The target is a small CPxCG-related zinc finger protein from Haladaptatus pallidirubidus, possibly just one domain of it. The site is mostly helical, with two main stretches that mix leucines with glutamines and arginines. The binder is an antibody Fv.

Target sequence: MTCPDCGEERLSFVVPSELREDVPGEPISVLLCPHCLQLEPVEDPNTEFTDFTTLSDALPKDEDTAAAMALAAALLSSLALHRQHIDALLDRVEAAGVDPLLVLDRLADDPELEPNFDIESRRRQLLQLRE

Starting design: VH: DVQLQESGPSLVKPSQTLSLTCSVTGDPRGVDDASWIRKFPGNRLEYMGYVEDDRNIYYNPSLKSRISITRDTSKNQYYLDLNSVTTEDTATYYCANWAGLYWGQGTLVTVSA VL: DIVLTQSPATLSVTPGNSVSLSCRASQSINNSLHWYQQKSHESPRLLIKYASKLLSGIPSRFRGRGRGTRFRLSINSVETEDFGMYFCQQDYEVHLTFGGGTKLEIK

Predicted complex (target, then binder):
């Protein structure tokens, strides 16, 4: 499935069951662009699935923590609209001992990622809201 | 130090468009978004909407048909247009960042024939 | 809309006494409730985030509590500089709303 924003091939991921309520629409699966982080919820469980840790070396090694962080990063396409979802996902990342702002810094430096939003701007907004 | 300042007309006639500018100075990195809020006579505050970038604009549903909020990143400015105003739009208009840490001083706009 | 109802509308107090202001939400908003102060001819000033987190530079006599639908702002030993309007505001959802305000005035 090609990404509507950048034209690259999107990957299919299963949302861990404990994270589904933290993603808009509570989907079983998502399509996620590994280039621009465009996220689309899907209901079709018959898609081949990818491990969230493969999206970027910047992500945590634990698959569930990587899922929470990757989903949060994708939802930063609109911080205000997704505020509660992002907060819940980032709380899970912090509970696992990972600093999500440091992960965002590393994601901003990942040359394979070109999101349609400014990660550093979103990081500054998160600092203002969560500090 | 980040500073926000509203500018525009203080008097607008009914049925016209109210146009205001929010200028950001003091730190080019200081705000990444802007909200517009107005305070009516009687101290009631109403959130009008916000903008982060071209894709992330929110409008209060009660104003949705009349409001436009935009930004010009190169000028560090944010804009409010409110169409078809009535005397009930008389208020002090503020811009602020979404987190509420920085507010302009406000500008009183009176809508009167 | 999430309606925030503040009470009382006006609170008269002698400096040195303590006060408590109420804000009720029409539905649970967890801790997504923030408090602002607005003095005459000034812009709103954020005092407390997330019901209880006091912003840097705000005097420790201010204290916030609450979760769900019931929230309170307390001012221990009111000082003359504290008189003005107090608003609660929620950001639980993208349609932000404010309470009607409590005016704190000298008795």
């Amino acid at each position: 499935m090609t990404c509507p924003d950048c034209g690259e091939e999107r990957l299919s991921f299963v949302v861990p069951s404990e994270l589904r309520e933290d993603v808009p629409g509570e989907p079983i699966s998502v399509l996620l662009c590994p280039h621009c982080l465009q996220l689309e919820p899907v209901e079709d469980p018959n898609t081949e699935f990818t491990d969230f840790t493969t999206l970027s070396d910047a992500l945590p090694k634990d698959e569930d923590t990587a899922a929470a962080m990757a989903l949060a990063a994708a939802l930063l396409s609109s911080l205000a609209l997704h505020r509660q979802h992002i907060d819940a996902l980032l709380d899970r990342v912090e509970a696992a001992g990972v600093d999500p702002l440091l992960v965002l810094d590393r994601l901003a430096d990942d040359p394979e990622l070109e999101p349609n939003f400014d990660i550093e701007s979103r990081r500054r907004q998160l600092l203002q809201l969560r500090e | 130090d980040v500073q926000l300042q509203e500018s525009g007309p203080s008097l607008v006639k009914p049925s016209q468009t109210l146009s205001l500018t929010c200028s950001v100075t003091g730190d080019p990195r200081g705000v990444d978004d802007a909200s517009w809020i107005r305070k009516f006579p009687g101290n009631r505050l109403e959130y009008m909407g916000y903008v982060e970038d071209d894709r992330n604009i929110y409008y209060n549903p009660s104003l949705k048909s009349r409001i436009s909020i935009t930004r010009d990143t190169s000028k560090n400015q944010y804009y409010l247009d409110l169409n078809s105003v009535t005397t009930e739009d008389t208020a002090t208009y503020y811009c602020a960042n979404w987190a509420g840490l920085y507010w302009g001083q406000g500008t009183l706009v009176t809508v009167s024939a | 809309d999430i309606v925030l109802t503040q009470s009382p509308a006006t609170l008269s107090v002698t400096p040195g006494n303590s006060v408590s202001l109420s804000c009720r939400a029409s539905q649970s908003i967890n801790n997504s409730l923030h408090w602002y102060q607005q003095k005459s001819h000034e812009s709103p000033r954020l005092l407390i985030k997330y019901a209880s987190k006091l912003l840097s530079g705000i005097p420790s006599r201010f204290r916030g509590r609450g979760r769900g639908t019931r929230f309170r702002l307390s001012i221990n030993s009111v000082e003359t500089e504290d008189f003005g309007m107090y608003f609660c505001q929620q950001d639980y959802e993208v349609h932000l709303t404010f309470g009607g305000g409590t005016k704190l005035e000298i008795k």

Numbering runs sequentially along each chain. Binder residues are marked VH or VL, and unmarked residues belong to the target. All structures and outcomes here are computer predictions, not measurements.

The first trial changes VH Asp33 to Lys in CDR-H1, where the aspartate hydrogen-bonds to Gln125. The modelled interface deteriorates sharply, and no reliable binding arrangement emerges. A long, positive side chain probably makes a poor substitute for a short acid so near the target's arginines. The starting design remains the current lead.

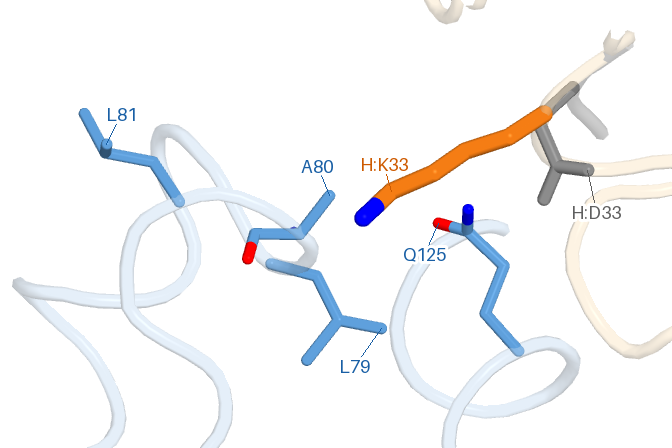
VH Asp33 to Lys, overlaid on the earlier pose near Ala80 and Gln125, with the old side chain gray, the new one orange and target residues blue. In every panel, a dashed line is a polar contact in that particular model; the text counts only contacts that most of the models share.

Next come VH Glu52 to His and VH Asn97 to Leu. The glutamate forms a salt bridge with Arg122, and the asparagine hydrogen-bonds to Gln128. The modelled interface deteriorates badly, leaving the Fv without a convincing placement. Either change could be responsible.

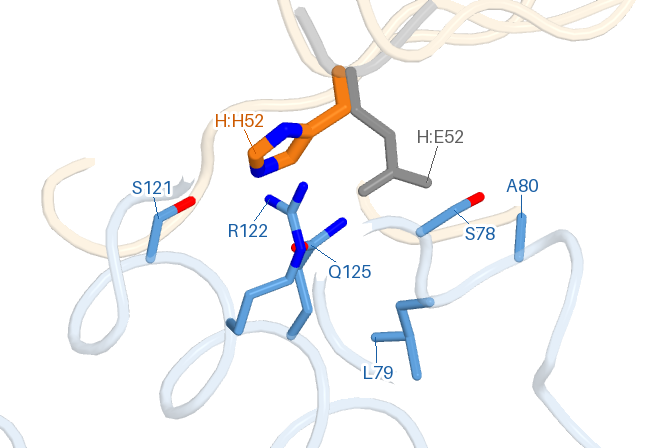
VH Glu52 to His, overlaid on the earlier pose near Leu79, Arg122 and Gln125.

In CDR-L3, the third trial changes VL Tyr92 to Ser and VL Val94 to Asp, replacing side chains that rest against Gln84 and Ala80 respectively. The modelled interface deteriorates. The serine only grazes Arg83 and Gln84, the aspartate just brushes Leu81, and VL Tyr50 loses its hydrogen bond to the Leu129 backbone. Reduced nonpolar contact is a plausible cause.

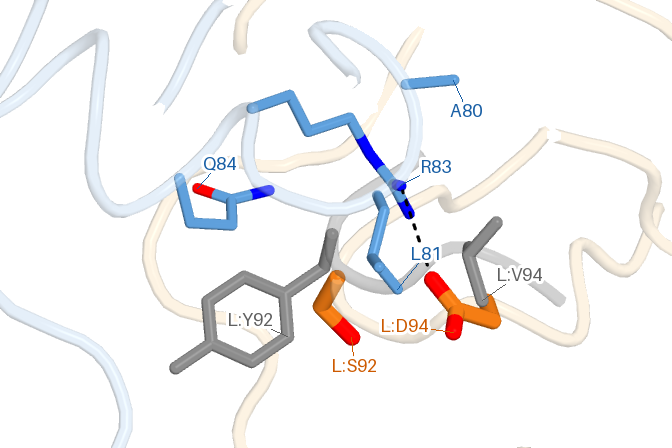
VL Tyr92 to Ser and VL Val94 to Asp, with Ala80, Leu81, Arg83 and Gln84.

The fourth trial pairs VH Gly30 to Ile with VL Lys49 to Arg. The glycine has no consistent target contact, while the lysine, a framework residue, hydrogen-bonds to the backbone of Gln128 and Glu131. A steep deterioration of the modelled interface follows, with no dependable pose. Branched isoleucine may strain the loop, or the broader arginine tip may fit poorly.

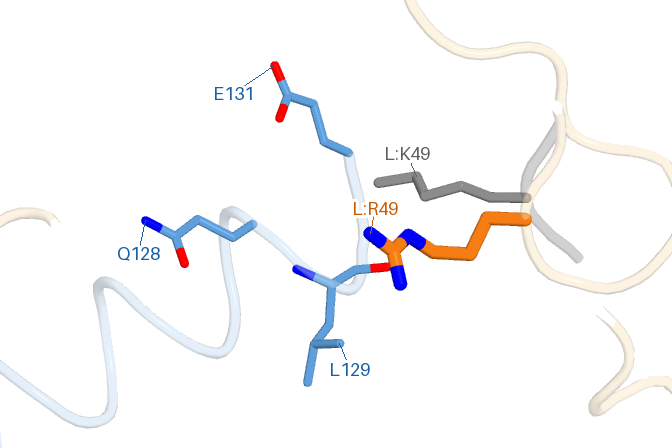
VL Lys49 to Arg, with Gln128, Leu129 and Glu131.

The fifth changes VL Tyr50 to Phe in CDR-L2. This tyrosine lies against Arg83 and Leu129, hydrogen-bonding to the former and to the backbone of the latter. The modelled interface deteriorates severely, and the complex cannot be placed with confidence. Only a hydroxyl has gone, which suggests that its hydrogen bonds matter and the ring alone is insufficient.

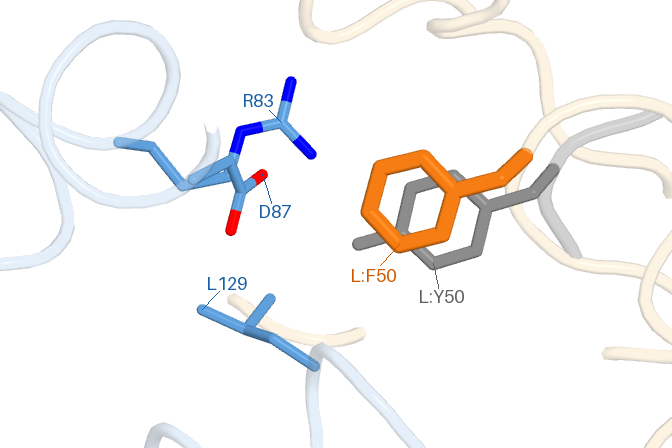
VL Tyr50 to Phe, with Arg83, Asp87 and Leu129.

The sixth combines VH Asp32 to Ile with VL Tyr92 to Ser, again replacing the ring beside Gln84. The aspartate forms a salt bridge with Arg124, hydrogen-bonds to Ser121 and touches Gln125. Here the modelled interface deteriorates heavily, yielding no trustworthy pose. The serine was part of a milder setback earlier, so suspicion falls on isoleucine, which cannot make the acid's polar bonds.

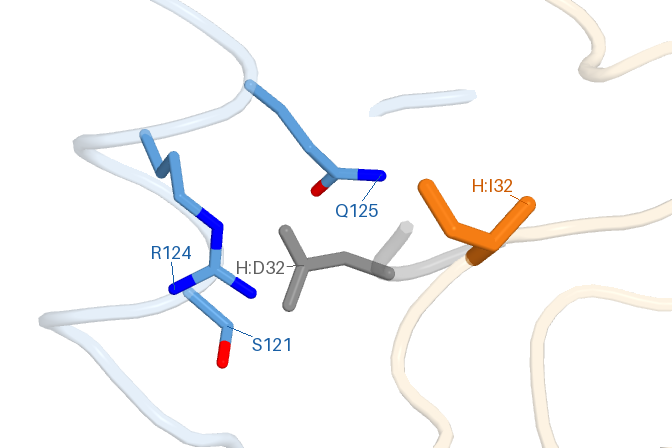
VH Asp32 to Ile, with Ser121, Arg124 and Gln125.

The seventh changes VH Trp98 to Gln and VL Tyr50 to Trp. The CDR-H3 tryptophan covers Leu79, Ala80, Arg83 and Leu129, and the tyrosine bonds to the last two. The modelled interface deteriorates greatly as the Fv shifts position. The glutamine makes only glancing contacts, while the new tryptophan keeps the Leu129 backbone bond but not the hydrogen bond to Arg83. Losing that bond and uncovering a largely nonpolar patch may both contribute.

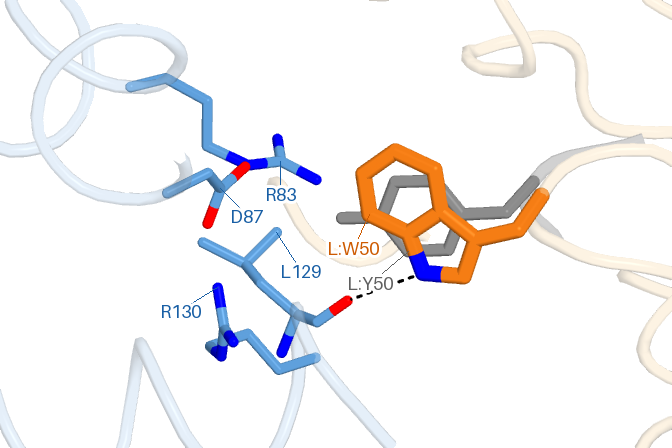
VL Tyr50 to Trp, with Arg83, Asp87, Leu129 and Arg130.

The eighth brings together VH Asp33 to Tyr and VH Arg55 to Gly. The aspartate bonds to Gln125, and the arginine pairs with Asp5 and touches Asn116. This pair makes the modelled interface deteriorate drastically, with no credible pose. Position 33 may need a short acid, as the first trial suggested, though the lost arginine could matter too.

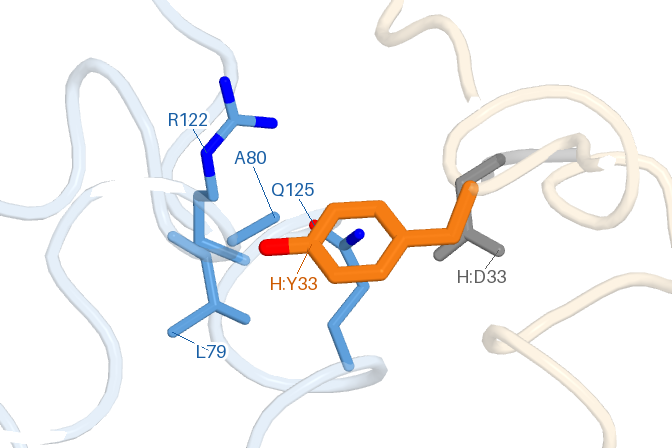
VH Asp33 to Tyr, overlaid on the earlier pose near Leu79, Arg122 and Gln125.

Within CDR-H2, the ninth changes VH Glu52 to His and VH Asn56 to Phe. The glutamate pairs with Arg122, and the asparagine hydrogen-bonds to Ser78 and the Ser77 backbone. The modelled interface deteriorates sharply, and no clear arrangement is found. Phenylalanine cannot supply those hydrogen bonds, but the histidine has now featured in two large setbacks without being tested alone.

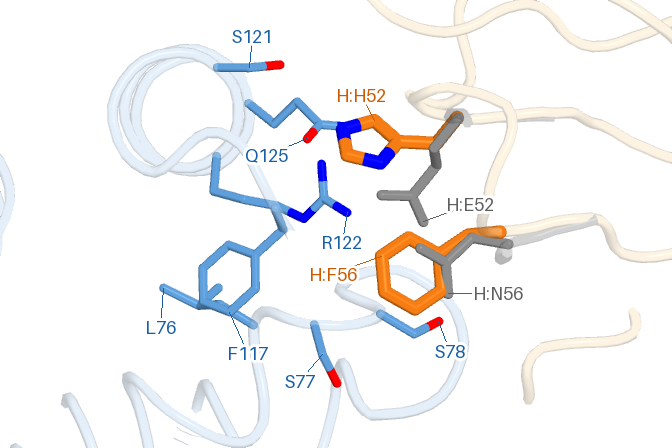
VH Glu52 to His and VH Asn56 to Phe, overlaid on the earlier pose near Ser77, Ser78 and Arg122.

The tenth changes VH Tyr50 to His and VH Trp98 to Phe. Both original rings touch Ala80, and the tryptophan also reaches Leu79, Arg83 and Leu129. The modelled interface improves, making this the current lead. Histidine still meets Ala80, phenylalanine contacts Ala80 and Leu129, and VH Glu52 gains a hydrogen bond to the Leu79 backbone. Smaller rings may let the surfaces settle together better, although neither change can be credited alone.

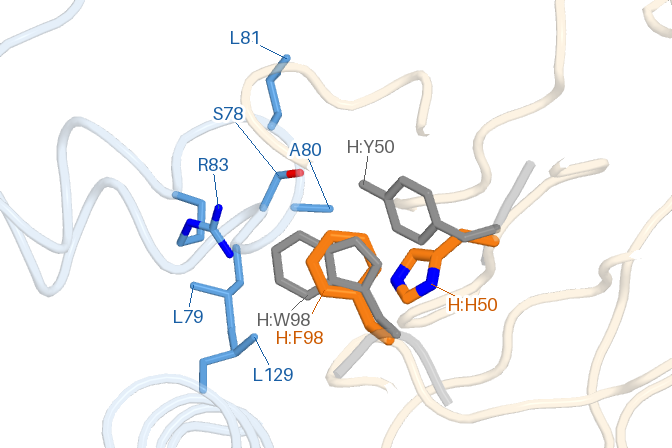
VH Tyr50 to His and VH Trp98 to Phe, with Leu79, Ala80, Arg83 and Leu129.

The eleventh changes only VH Asp32 to His, at the contact with Ser121, Arg124 and Gln125. The modelled interface deteriorates severely, and no reliable pose remains. Histidine can hydrogen-bond, but it is bulkier and lacks the negative charge. Together with the isoleucine result, this points to a need for a small acid facing Arg124.

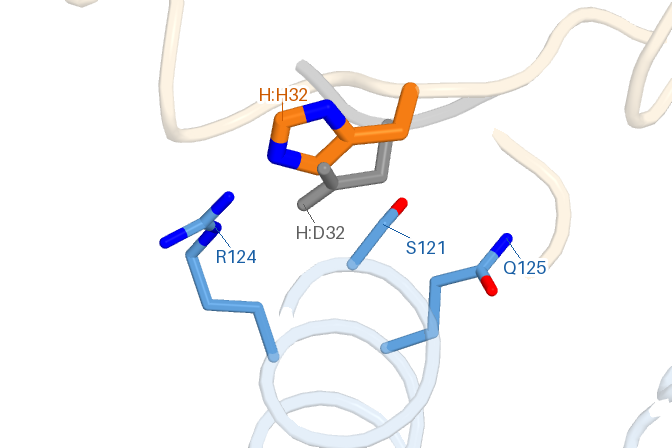
VH Asp32 to His, with Ser121, Arg124 and Gln125.

The twelfth changes VH His50 to Tyr, beside Ala80, and VH Ala99 to Leu, against Gln128 and Leu129. The result is a large deterioration of the modelled interface. Both new residues keep the same partners, while VH Asp32 loses some contact with Arg124 and VH Asn56 loses its hydrogen bond to Ser78. Leucine may be too bulky here, though the contacts do not clearly explain so big a drop.

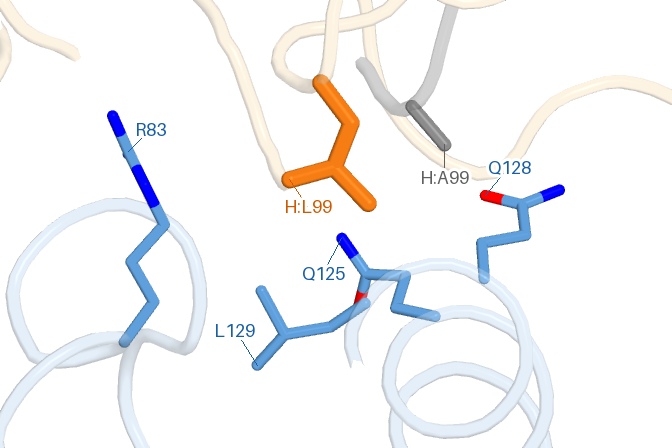
VH Ala99 to Leu, with Arg83, Gln125, Gln128 and Leu129.

The thirteenth changes VH Gly30 to Lys and VL Leu96 to Phe, two positions without lasting target contacts. The modelled interface is essentially unchanged, so the current lead stays. The lysine's backbone bonds to Gln128, and the phenylalanine still has no regular partner. New hydrogen bonds to Arg124 and Asp87 appear elsewhere, perhaps offset by lost contacts with Leu129 and Arg83.

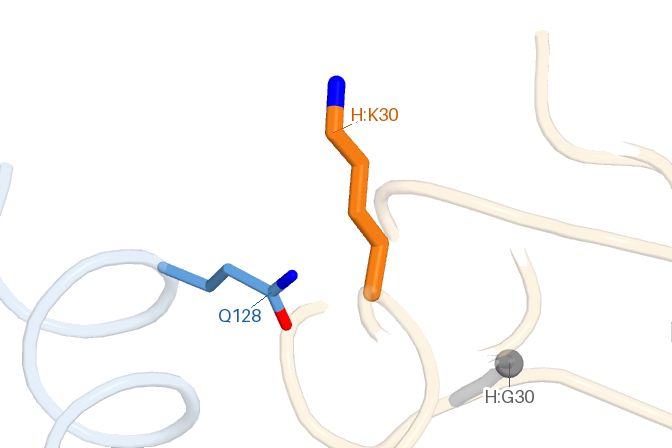
VH Gly30 to Lys beside Gln128, with the old binder overlaid on the new pose.

The fourteenth changes VH Glu52 to Leu. In the current lead, this glutamate pairs with Arg122, lies against Leu79, and hydrogen-bonds to Gln125 and the backbone of Leu79 and Ala80. Despite giving up a salt bridge, the modelled interface improves, and the variant becomes the current lead. The leucine nestles against Leu79 while its backbone bonds to Gln125. Elsewhere, the VH Gly30 backbone gains a bond to Gln128, and VH Arg29 no longer crowds the like-charged Arg124. This spot probably suits an aliphatic side chain better than a charged one or histidine's polar ring, with VH Asp53 still available to pair with Arg122.

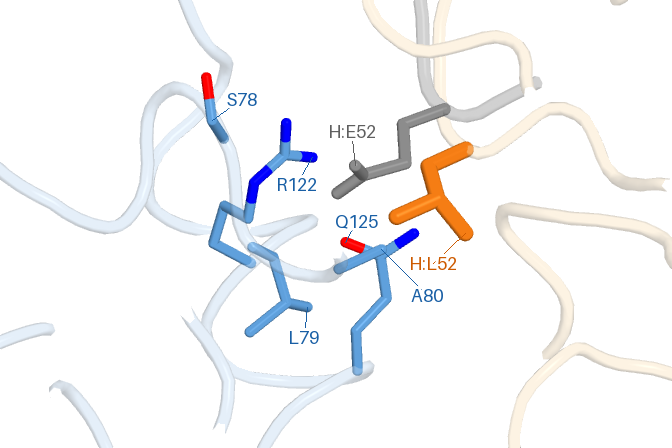
VH Glu52 to Leu, with Leu79, Ala80, Arg122 and Gln125.

The fifteenth changes VH His50 to Tyr and VH Phe98 to Tyr. The histidine now only skims Ala80, while the phenylalanine sits against Ala80 and Leu129. With this pair the modelled interface improves, giving a new current lead. VH Tyr50 restores contact with Ala80, and VH Tyr98 stays on Leu129 while hydrogen-bonding to Arg83. Tyrosine plausibly suits position 98 because it serves both a nonpolar and a polar neighbor, though the two changes share the credit. The result also makes VH Leu99 the likelier cause of the twelfth trial's drop.

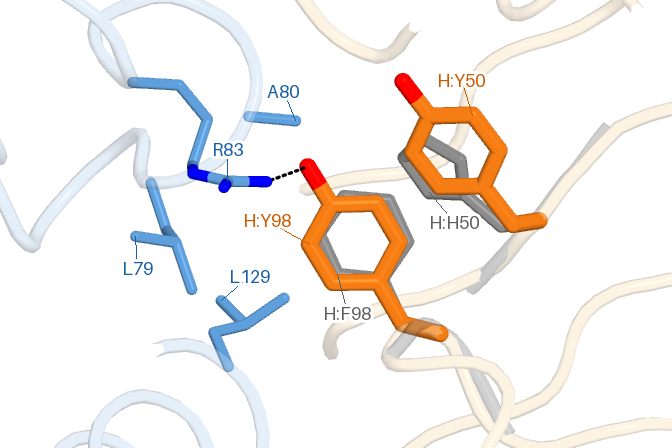
VH His50 to Tyr and VH Phe98 to Tyr, with Leu79, Ala80, Arg83 and Leu129.

The sixteenth changes VH Asp53 to Asn and VH Tyr58 to Phe. The aspartate forms a salt bridge with Arg122, and the tyrosine touches Ala80. The modelled interface deteriorates steeply, with no convincing pose. With position 52 already neutral, Arg122 loses its remaining acidic partner, a likely cause, although the missing tyrosine hydroxyl may also count.

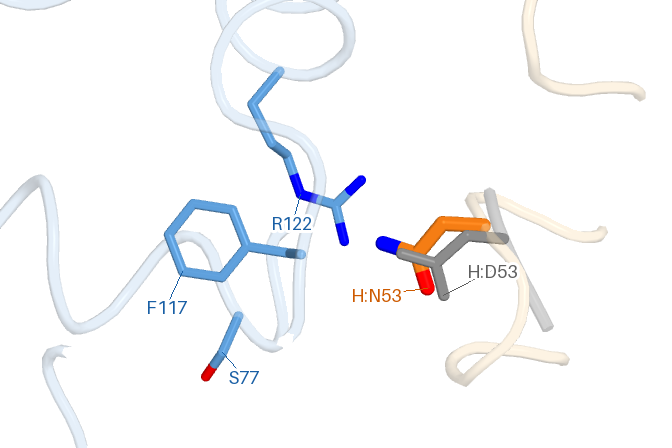
VH Asp53 to Asn, overlaid on the earlier pose near Ser77, Phe117 and Arg122.

The best design overall comes from the fifteenth trial. Its modelled interface is far better than the starting one, through just two net changes, VH Glu52 to Leu and VH Trp98 to Tyr.

Final design: VH: DVQLQESGPSLVKPSQTLSLTCSVTGDPRGVDDASWIRKFPGNRLEYMGYVLDDRNIYYNPSLKSRISITRDTSKNQYYLDLNSVTTEDTATYYCANYAGLYWGQGTLVTVSA VL: DIVLTQSPATLSVTPGNSVSLSCRASQSINNSLHWYQQKSHESPRLLIKYASKLLSGIPSRFRGRGRGTRFRLSINSVETEDFGMYFCQQDYEVHLTFGGGTKLEIK

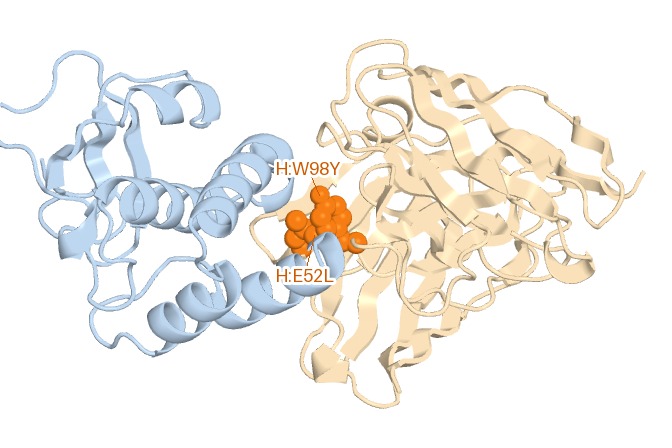
The whole final complex, with the target pale blue, the binder pale orange and the side chains that differ from the start as orange spheres.

For this target, the predictions favor short acids at VH 32 and VH 33, facing Arg124 and Gln125, and a tyrosine at VL 50 whose hydroxyl reaches Arg83. Around Leu79, Ala80 and Leu129, they favor leucine at VH 52 and a single aromatic ring at VH 98, with tyrosine also able to bond to Arg83. Less certainly, since these changes came in pairs, they favor keeping an acid at VH 53 for Arg122, a small residue at VH 99, and the contacts of VL Tyr92 and VL Val94. They discourage bulky or positive replacements for the CDR-H1 acids, removing the VL Tyr50 hydroxyl, and assuming that every salt bridge is worth keeping.